Researcher: The target is a putative HIT family hydrolase from Alphaproteobacteria.

Target sequence: MFKLNERIDNDTFEICELSLCKVLLMNDAQYPWIILVPMIEGMTEMHHIPQEKQAELYKNINQASEIMERLFAPKSLNVAALGNVVSQLHIHVVARFETDIAWPGPIWGQHPAQPYQNDERLNKLKEAFQQLQSRS

Starting binder: MRIRITFEDGSVEVIPVRDLEIREDSPERTVLRFTDEDGRLHQIVLLYFDDGDVLLAWQSNGKLTIAADAEVEVE

This is the structural model for those sequences.
Amino acid sequence: MFKLNERIDNDTFEICELSLCKVLLMNDAQYPWIILVPMIEGMTEMHHIPQEKQAELYKNINQASEIMERLFAPKSLNVAALGNVVSQLHIHVVARFETDIAWPGPIWGQHPAQPYQNDERLNKLKEAFQQLQSRS
Amino acid sequence: MRIRITFEDGSVEVIPVRDLEIREDSPERTVLRFTDEDGRLHQIVLLYFDDGDVLLAWQSNGKLTIAADAEVEVE
Repeated sequence: MFKLNERIDNDTFEICELSLCKVLLMNDAQYPWIILVPMIEGMTEMHHIPQEKQAELYKNINQASEIMERLFAPKSLNVAALGNVVSQLHIHVVARFETDIAWPGPIWGQHPAQPYQNDERLNKLKEAFQQLQSRS
Repeated sequence: MRIRITFEDGSVEVIPVRDLEIREDSPERTVLRFTDEDGRLHQIVLLYFDDGDVLLAWQSNGKLTIAADAEVEVE
């Protein structure tokens, strides 16, 4: 039975579910930063996803990436799976700007997270993502 | 030149700007990029939905603001 990793759960807010992945917002207001967690038990690497579901994983990544592009118009997206601390497979999608605090470096390990301070902002971001998902 | 952002709750942000660029990528999306008087770069994305809803995403100096039904005016 699939269960979200406790550290991921503590560090994120749930946005929605796509066909295969749970979509979560990382609690760091410095970047528009989501992760996708395939709802399949025991997955640690992208290539371990059953062959018949790998196209679905890529579809979910594309859907989330298109929403991030449409909502934020970033300079680029960073898409990565980093399993050294948390081994449960999770794919980061981060909207990057030349003005973000870590530019041009990767965001991981650069600055302490700044938690979202306003539940209203979180709710509007969730609603925005959900609206774009339903219209895609 | 100034950009005025009026939020749904009536609050207002006024930003003195230079080097304003406006791009209407599609009927549903307008992107404003500009430099304020302190030399900081800003980007505002406006998304328009068929039901009349508007979303604003404003990024500058490591800060992201998301708002529903905000209005943006160039003065």

Modeller: Every structure and every effect on binding here is a computed prediction, with nothing measured.

Researcher: Is G62→H in the binder likely to be harmful to binding?

Modeller: No, it is predicted to be neutral. This loop glycine only grazes the target's Q30 and T99, whereas histidine rests against the target's D100 and I101. The extra contact brings no clear benefit, so the starting design remains the running best.

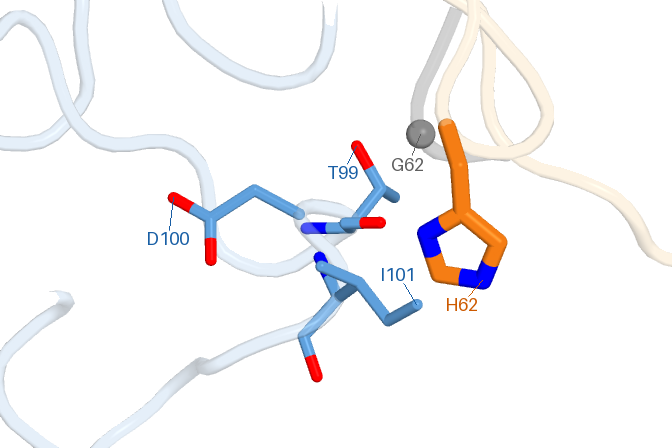
G62→H, with the old residue in gray, the new side chain in orange and target residues T99, D100 and I101 in blue. Dashes in these pictures mark polar contacts in a single prediction; only those that persist from model to model count as bonds in the text.

Researcher: Hypothetically, would L41→Q/A68→E make this binder worse at binding the target or better?

Modeller: Neither better nor worse, as modelled. On strand 5, leucine 41 lies against the target's T99, which glutamine hardly reaches. On strand 7, glutamate 68 keeps alanine's contact with the target's K124 but brings a negative charge near the target's E127. Neither substitution is kept.

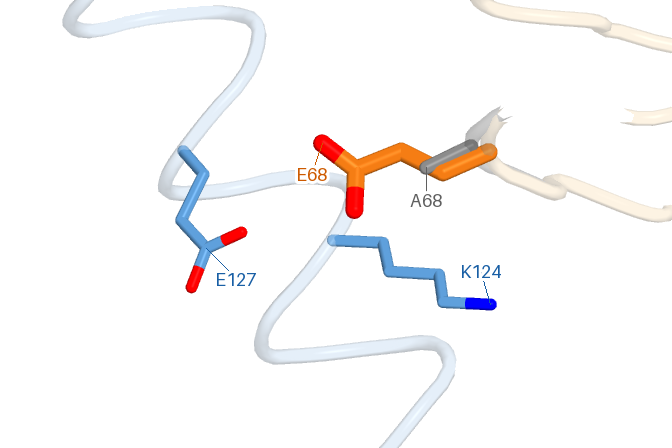
A68→E beside target residues K124 and E127.

Researcher: Gain, loss or no change from A68→E alone?

Modeller: No predicted change. The glutamate again meets the target's K124 with E127 close by, so attraction to one may offset repulsion from the other. Since the result is similar with or without L41→Q, that substitution also looks harmless here. The starting design stays.

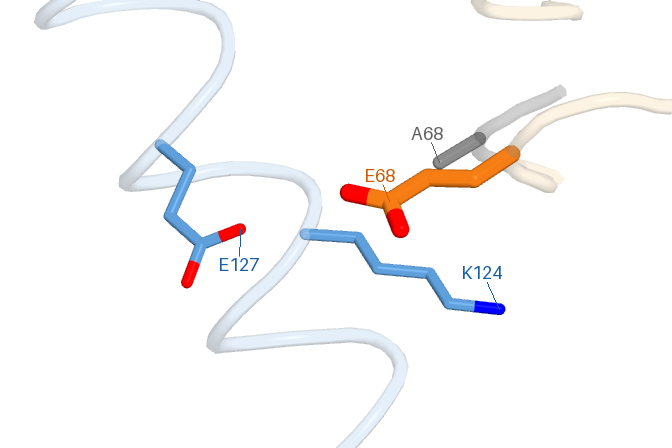
A68→E as a single substitution, with target residues K124 and E127.

Researcher: Does V45→F compromise binding relative to the running best?

Modeller: Yes, it is predicted to compromise it severely, and it is dropped. The binder's V45, on strand 5, sits against the target's F72. With phenylalanine there, the binder cannot be placed reliably on the target, so there are no new contacts to interpret. A plausible inference is that a site suited to compact valine lacks room for an aromatic ring.

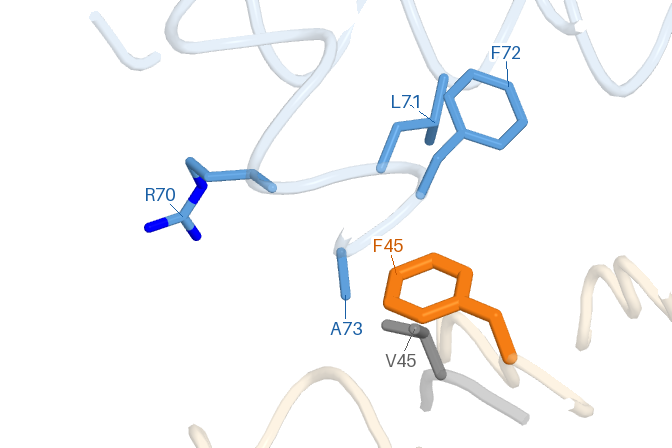
V45→F with target residues R70, L71, F72 and A73.

Researcher: Tighter or looser binding after I66→V?

Modeller: Neither, really, by the prediction. Isoleucine on strand 7 contacts the target's R121, while valine, one carbon smaller, contacts the target's K124. Both helix residues have long hydrocarbon stems, so one greasy contact may simply replace another. The binder keeps I66.

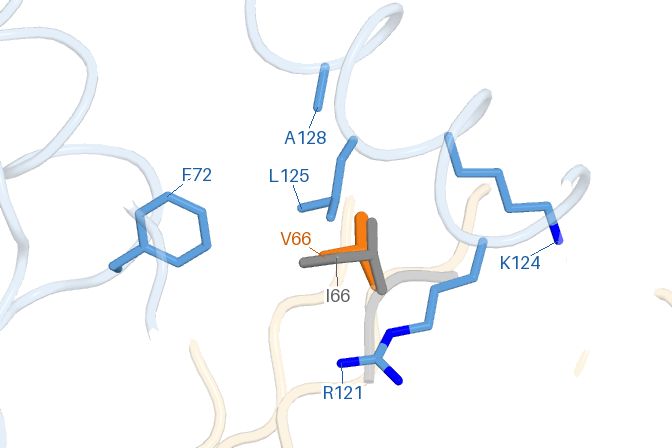
I66→V among target residues F72, R121, K124, L125 and A128.

Researcher: Is R33→M likely to be harmful to binding?

Modeller: No, the expected effect is neutral. The binder's R33, on strand 4, only brushes the target's A73, and methionine makes similarly faint contact with the target's T99. In this design the position seems too loosely engaged for its charge to matter, and arginine stays.

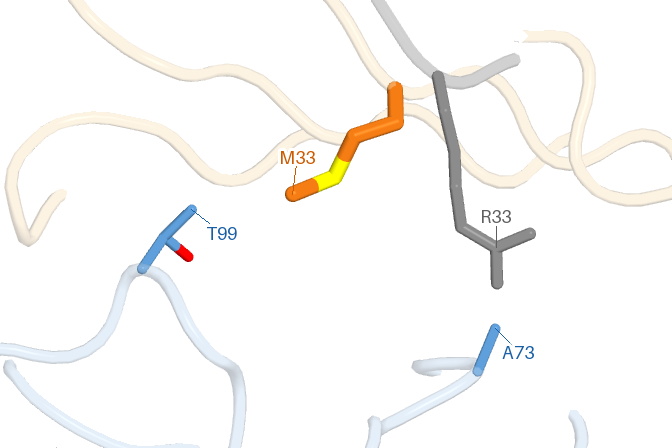
R33→M near target residues A73 and T99.

Researcher: Would Q43→N/I66→V make the binder worse or better?

Modeller: Neither, in the prediction. The binder's Q43, on strand 5, hydrogen bonds to the target backbone at F72 and A73. The shorter asparagine keeps the F72 bond and leans on the target's F97, while valine 66 meets the target's L125 in place of R121. The binder's R33 takes over bonding to A73, and its V45 reaches the target's L71. These exchanges appear to balance, and the pair is not kept.

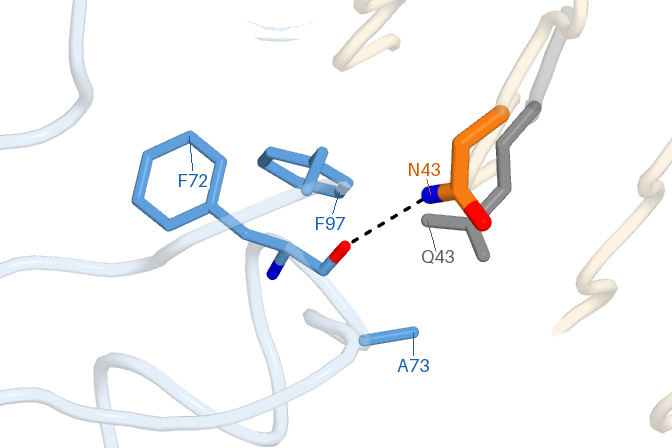
Q43→N with target residues F72, A73 and F97.

Researcher: Gain, loss or no change from V45→I?

Modeller: No change in computed binding, although the binder shifts on the target. Isoleucine touches the target's F72 and A73. The binder's D53 gains a salt bridge to the target's R135, and its L64 reaches the target's L125. In exchange, binder residues Q43, L47 and A57 lose their respective links to the target's A73, L71 and F72. One extra carbon seems tolerable where a ring is too much, but valine stays.

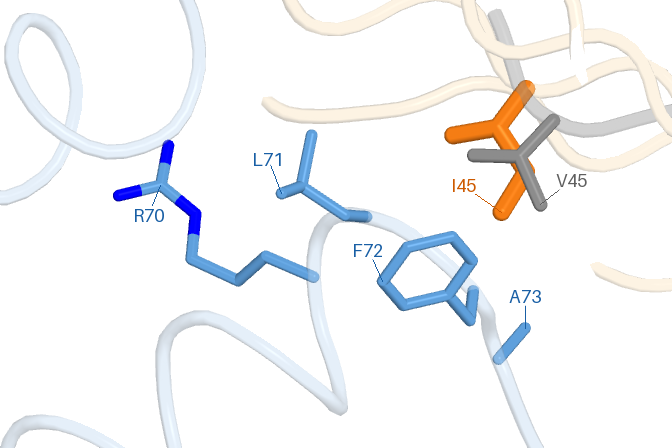
V45→I with target residues R70, L71, F72 and A73.

Researcher: Does N61→W compromise binding relative to the running best?

Modeller: No, it is predicted to match it. The loop asparagine scarcely meets the target's T99, while tryptophan lies across T99 and I101. As at binder position 62, covering more of this target loop with a large ring earns nothing evident. The running best is still the starting design.

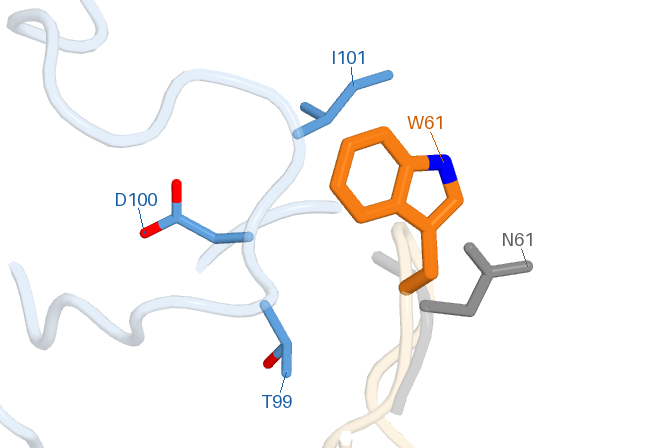
N61→W beside target residues T99, D100 and I101.

Researcher: Tighter or looser binding after Q43→N/A68→V?

Modeller: Tighter, as predicted for the pair, and this variant becomes the running best. Asparagine 43 trades glutamine's bonds to the target's F72 and A73 backbone for contact with the target's F97. Valine 68 meets the target's K124, as alanine does, but offers more nonpolar surface. Contact with the target's L71 passes from the binder's L47 to its V45. Neither substitution appears alone, so the gain belongs to the two together.

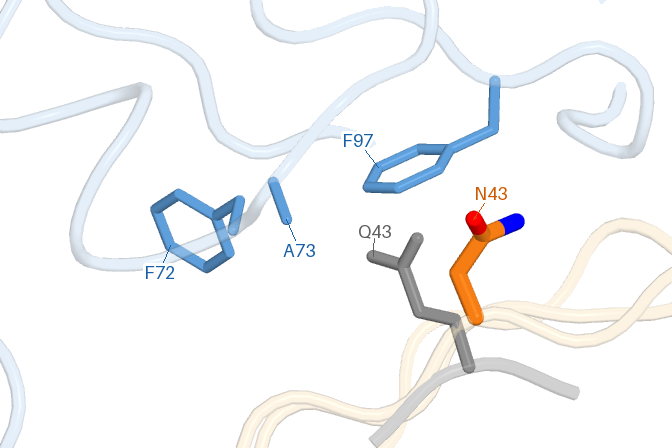
Q43→N facing target residues F72, A73 and F97.

Researcher: On that design, is E28→Y/Q59→I likely to be harmful to binding?

Modeller: Yes, it is predicted to be harmful, and is discarded. The binder's Q59, on strand 6, contacts the target's F97 and T99 and hydrogen bonds to both the backbone and side chain of T99. Isoleucine keeps only the F97 contact. In a binder loop, E28 skims the target's R70, and tyrosine finds no lasting partner. A salt bridge from the binder's R33 to the target's E98 also goes, despite added packing on the target's R70 and L71. Lost polar contacts are a plausible cause, though the two substitutions cannot be separated.

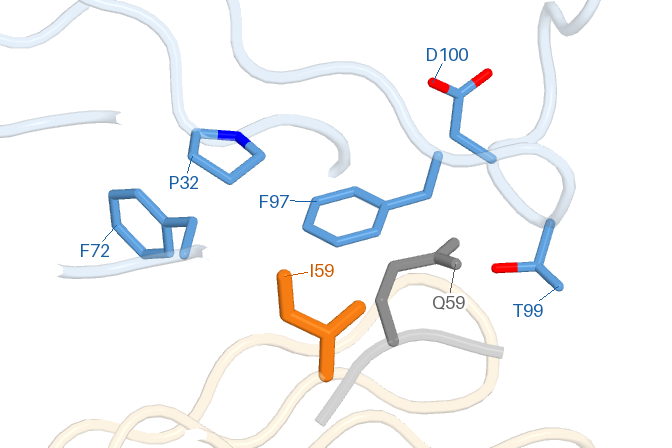
Q59→I with target residues P32, F72, F97, T99 and D100.

Researcher: Hypothetically, would R29→W/Q59→Y make binding worse or better?

Modeller: Worse, by the prediction, so neither is kept. The binder's R29, on strand 4, hydrogen bonds to the target backbone at E69 and R70, despite R70's like charge. Tryptophan still touches R70 but makes neither bond. Tyrosine 59 gives up the target's T99, bonding instead to the backbone of the target's Q30 and contacting Q30, F97 and D100. Binder residues N43 and I66 gain hydrogen bonds, apparently without making up the deficit. Either substitution, or both, could be responsible.

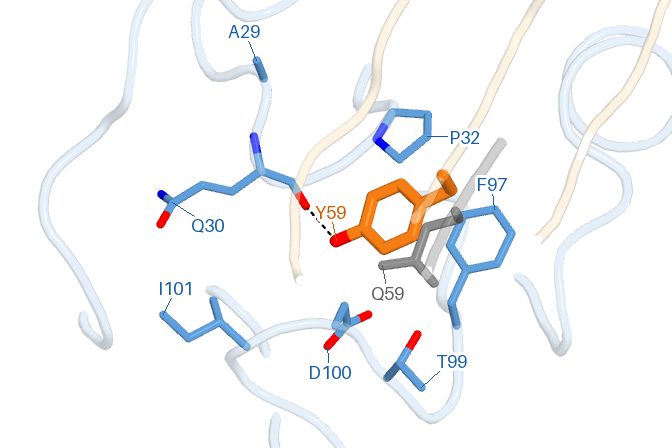
Q59→Y among target residues including Q30, F97, T99 and D100.

Researcher: Gain, loss or no change from A57→N?

Modeller: A predicted gain, and it joins the running best. Alanine on strand 6 rests against the target's F72. Asparagine preserves that contact and adds a hydrogen bond to the backbone of the target's L71. The binder's L47 also regains L71, and the backbone of its I66 bonds to the target's R121. A small amide probably suits this spot because it can satisfy a backbone group without crowding the neighbouring ring.

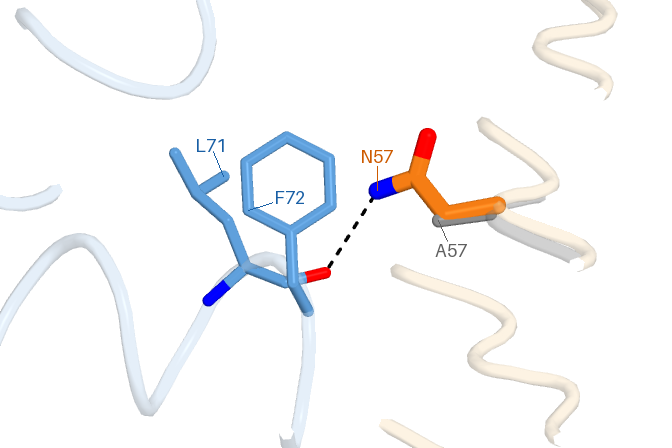
A57→N beside target residues L71 and F72.

Researcher: Does F49→W compromise binding relative to the running best?

Modeller: Yes, it compromises modelled binding, so phenylalanine stays. From strand 5, the binder's F49 lies along the target helix at K124, A128 and Q131. Tryptophan sits farther along, leaving K124 and adding L132 and R135. The binder's V68 loses the target's R121, although its E8 also moves clear of the like-charged target E120. The larger ring may draw the binder away from the earlier part of this helix.

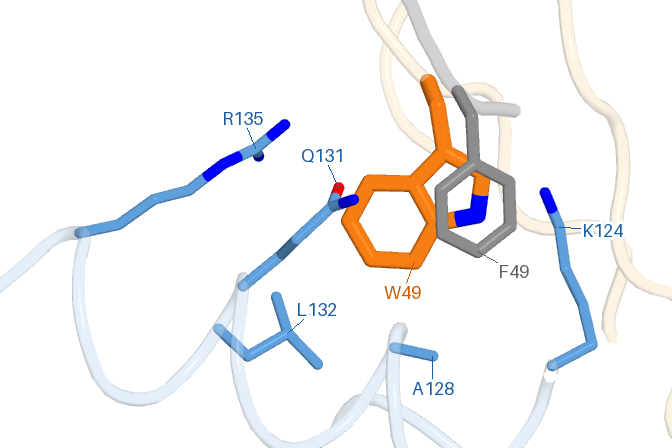
F49→W along target residues K124, A128, Q131, L132 and R135.

Researcher: Tighter or looser binding after N61→P?

Modeller: Tighter, according to the prediction, and proline is carried forward. Like asparagine, it only grazes the target's T99, so its own contacts don't explain the gain. Elsewhere, the backbone of the binder's L41 bonds to T99 and its L64 reaches the target's Q30 and Y31, while its Q59 loses its packing and side-chain bond with T99. Proline restricts the backbone and may shape the loop so that nearby strands sit better.

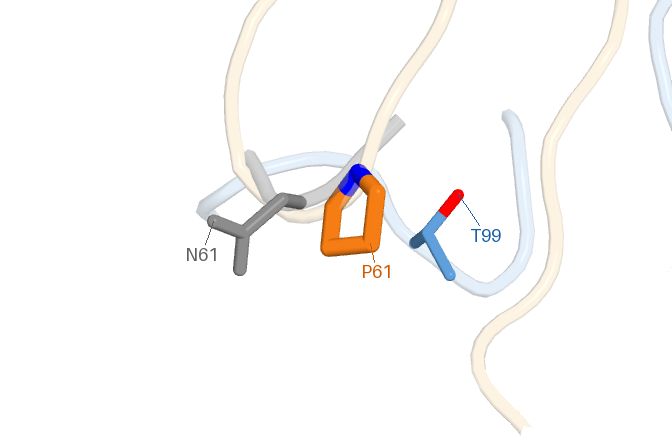
N61→P near target residue T99.

Researcher: In this setting, is I66→V likely to be harmful to binding?

Modeller: Yes, here it is predicted to be harmful, and isoleucine stays. The backbone of the binder's I66 now hydrogen bonds to the target's R121. With valine only a faint touch remains, though the binder's V45 gains the target's L71. Valine has the same backbone groups, so the side chain presumably helps position them. The same substitution is neutral in the starting design, which has no such bond to lose.

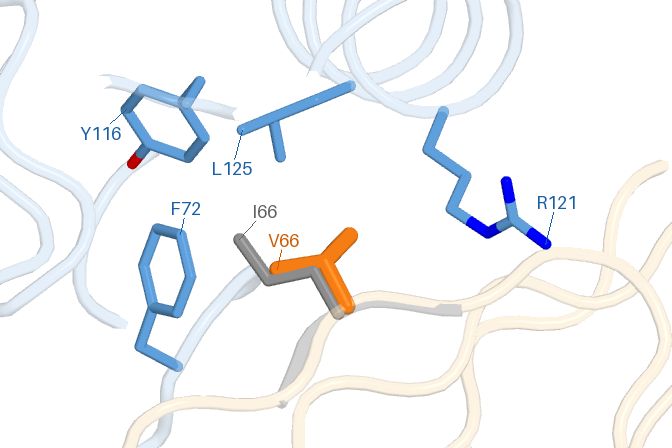
I66→V with target residues F72, Y116, R121 and L125.

Researcher: Would L41→E/P61→N make the binder worse or better?

Modeller: Worse, as computed, and the running best stands. The binder's L41 lies against the target's E98 and bonds through its backbone to the target's T99. Glutamate loses both and puts two negative charges close together. Asparagine 61 still hardly meets T99, while the binder's Q59 regains a T99 bond and its L64 loses the target's Q30. Repulsion may contribute, but undoing the proline could account for the loss by itself.

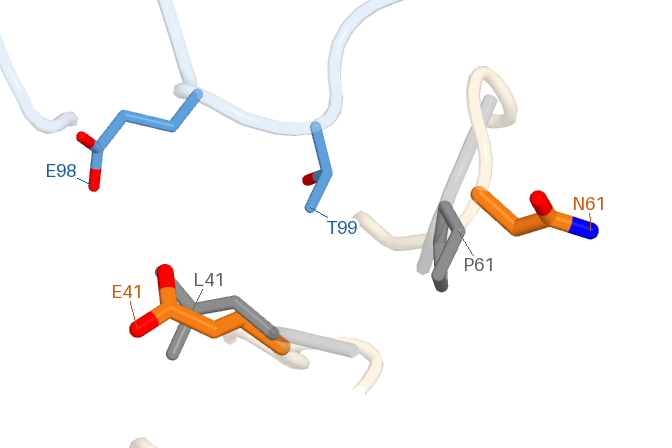
L41→E/P61→N with target residues E98 and T99.

Researcher: Gain, loss or no change from N43→Q/I66→V?

Modeller: A large predicted loss, so both are rejected. Asparagine 43 bonds to the target's F72 backbone and leans on its F97, whereas glutamine bonds to F72 and A73 but leaves F97. Valine 66 touches the target's R121 without the backbone bond. Binder residues E24 and R33 lose salt bridges to the target's R70 and E98, and its V31 loses the target's A73, while new contacts form at the target's E120, R121 and L132. Since I66→V alone costs less, the longer glutamine probably adds to the damage.

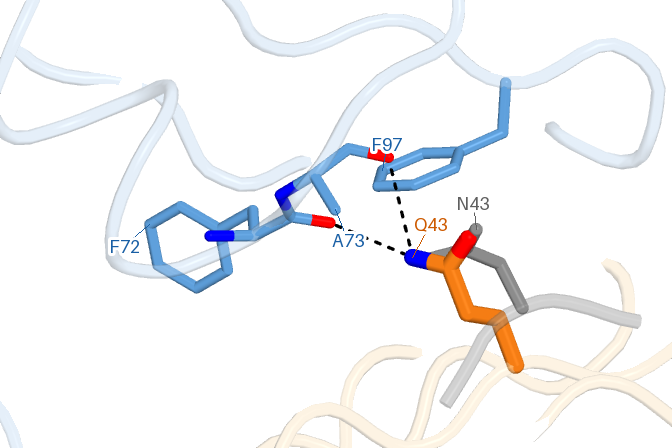
N43→Q with target residues F72, A73 and F97.

Researcher: Does N43→T compromise binding relative to the running best?

Modeller: No, it is expected to match it, and asparagine stays. Threonine retains contact with the target's F97 but lacks the bond to the target's F72 backbone. The binder's V45 gains the target's L71, and its L64 loses the target's Q30. This suggests that a short side chain against F97 matters more than the hydrogen bond.

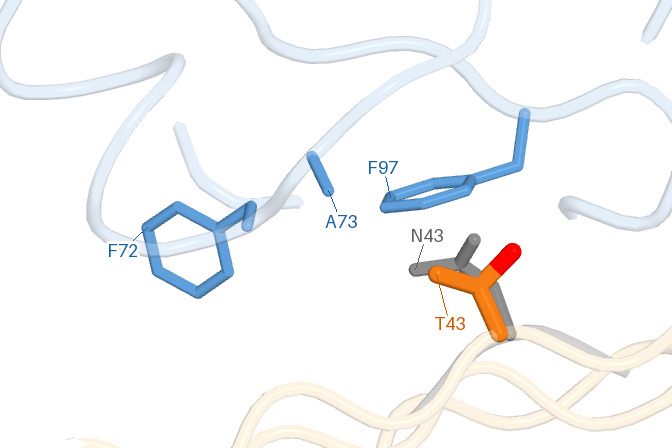
N43→T with target residues F72, A73 and F97.

Researcher: Which design is best overall?

Modeller: The one carrying Q43→N/A57→N/N61→P/A68→V. It is predicted to bind far better than the starting design, with a confidently modelled interface.

Final binder: MRIRITFEDGSVEVIPVRDLEIREDSPERTVLRFTDEDGRLHNIVLLYFDDGDVLLNWQSPGKLTIAVDAEVEVE

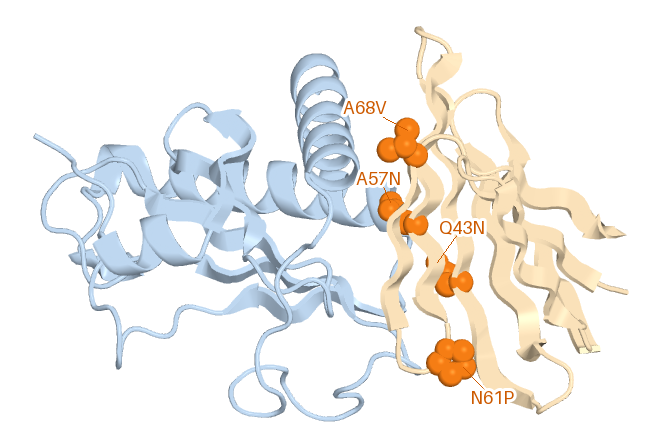
The whole final complex, with the target in pale blue, the binder in pale orange and the side chains that differ from the start as orange spheres.

Researcher: What does this target want from a binder?

Modeller: The predictions favor compact side chains over the target's L71, F72, A73 and F97. That means valine or isoleucine at binder position 45, asparagine or threonine at 43, and asparagine at 57 to bond with the target backbone. On either side, the binder's R29 bonds to the target backbone at E69 and R70, and its Q59 does so at T99. Both look worth keeping, though the evidence comes from paired substitutions.

Along the target helix from E120 to A128, they favor phenylalanine at binder position 49 and isoleucine at 66, with valine at 68 as part of a beneficial pair. Proline suits binder position 61, accompanied by L41 against the target's E98 and T99, and L64 against the target's Q30 to P32. Salt bridges complete the modelled interface, from binder E24, R33 and D50 to target R70, E98 and R135 respectively, and from binder D51 and D53 to target K124, though their individual worth is not established.

The predictions argue against phenylalanine at binder position 45, tryptophan at 49 and shortening I66 once its backbone bond forms, especially together with glutamine at 43. A negative charge at 41 is suspect, on weaker evidence. Large rings at 61 or 62 add contact without improving predicted binding.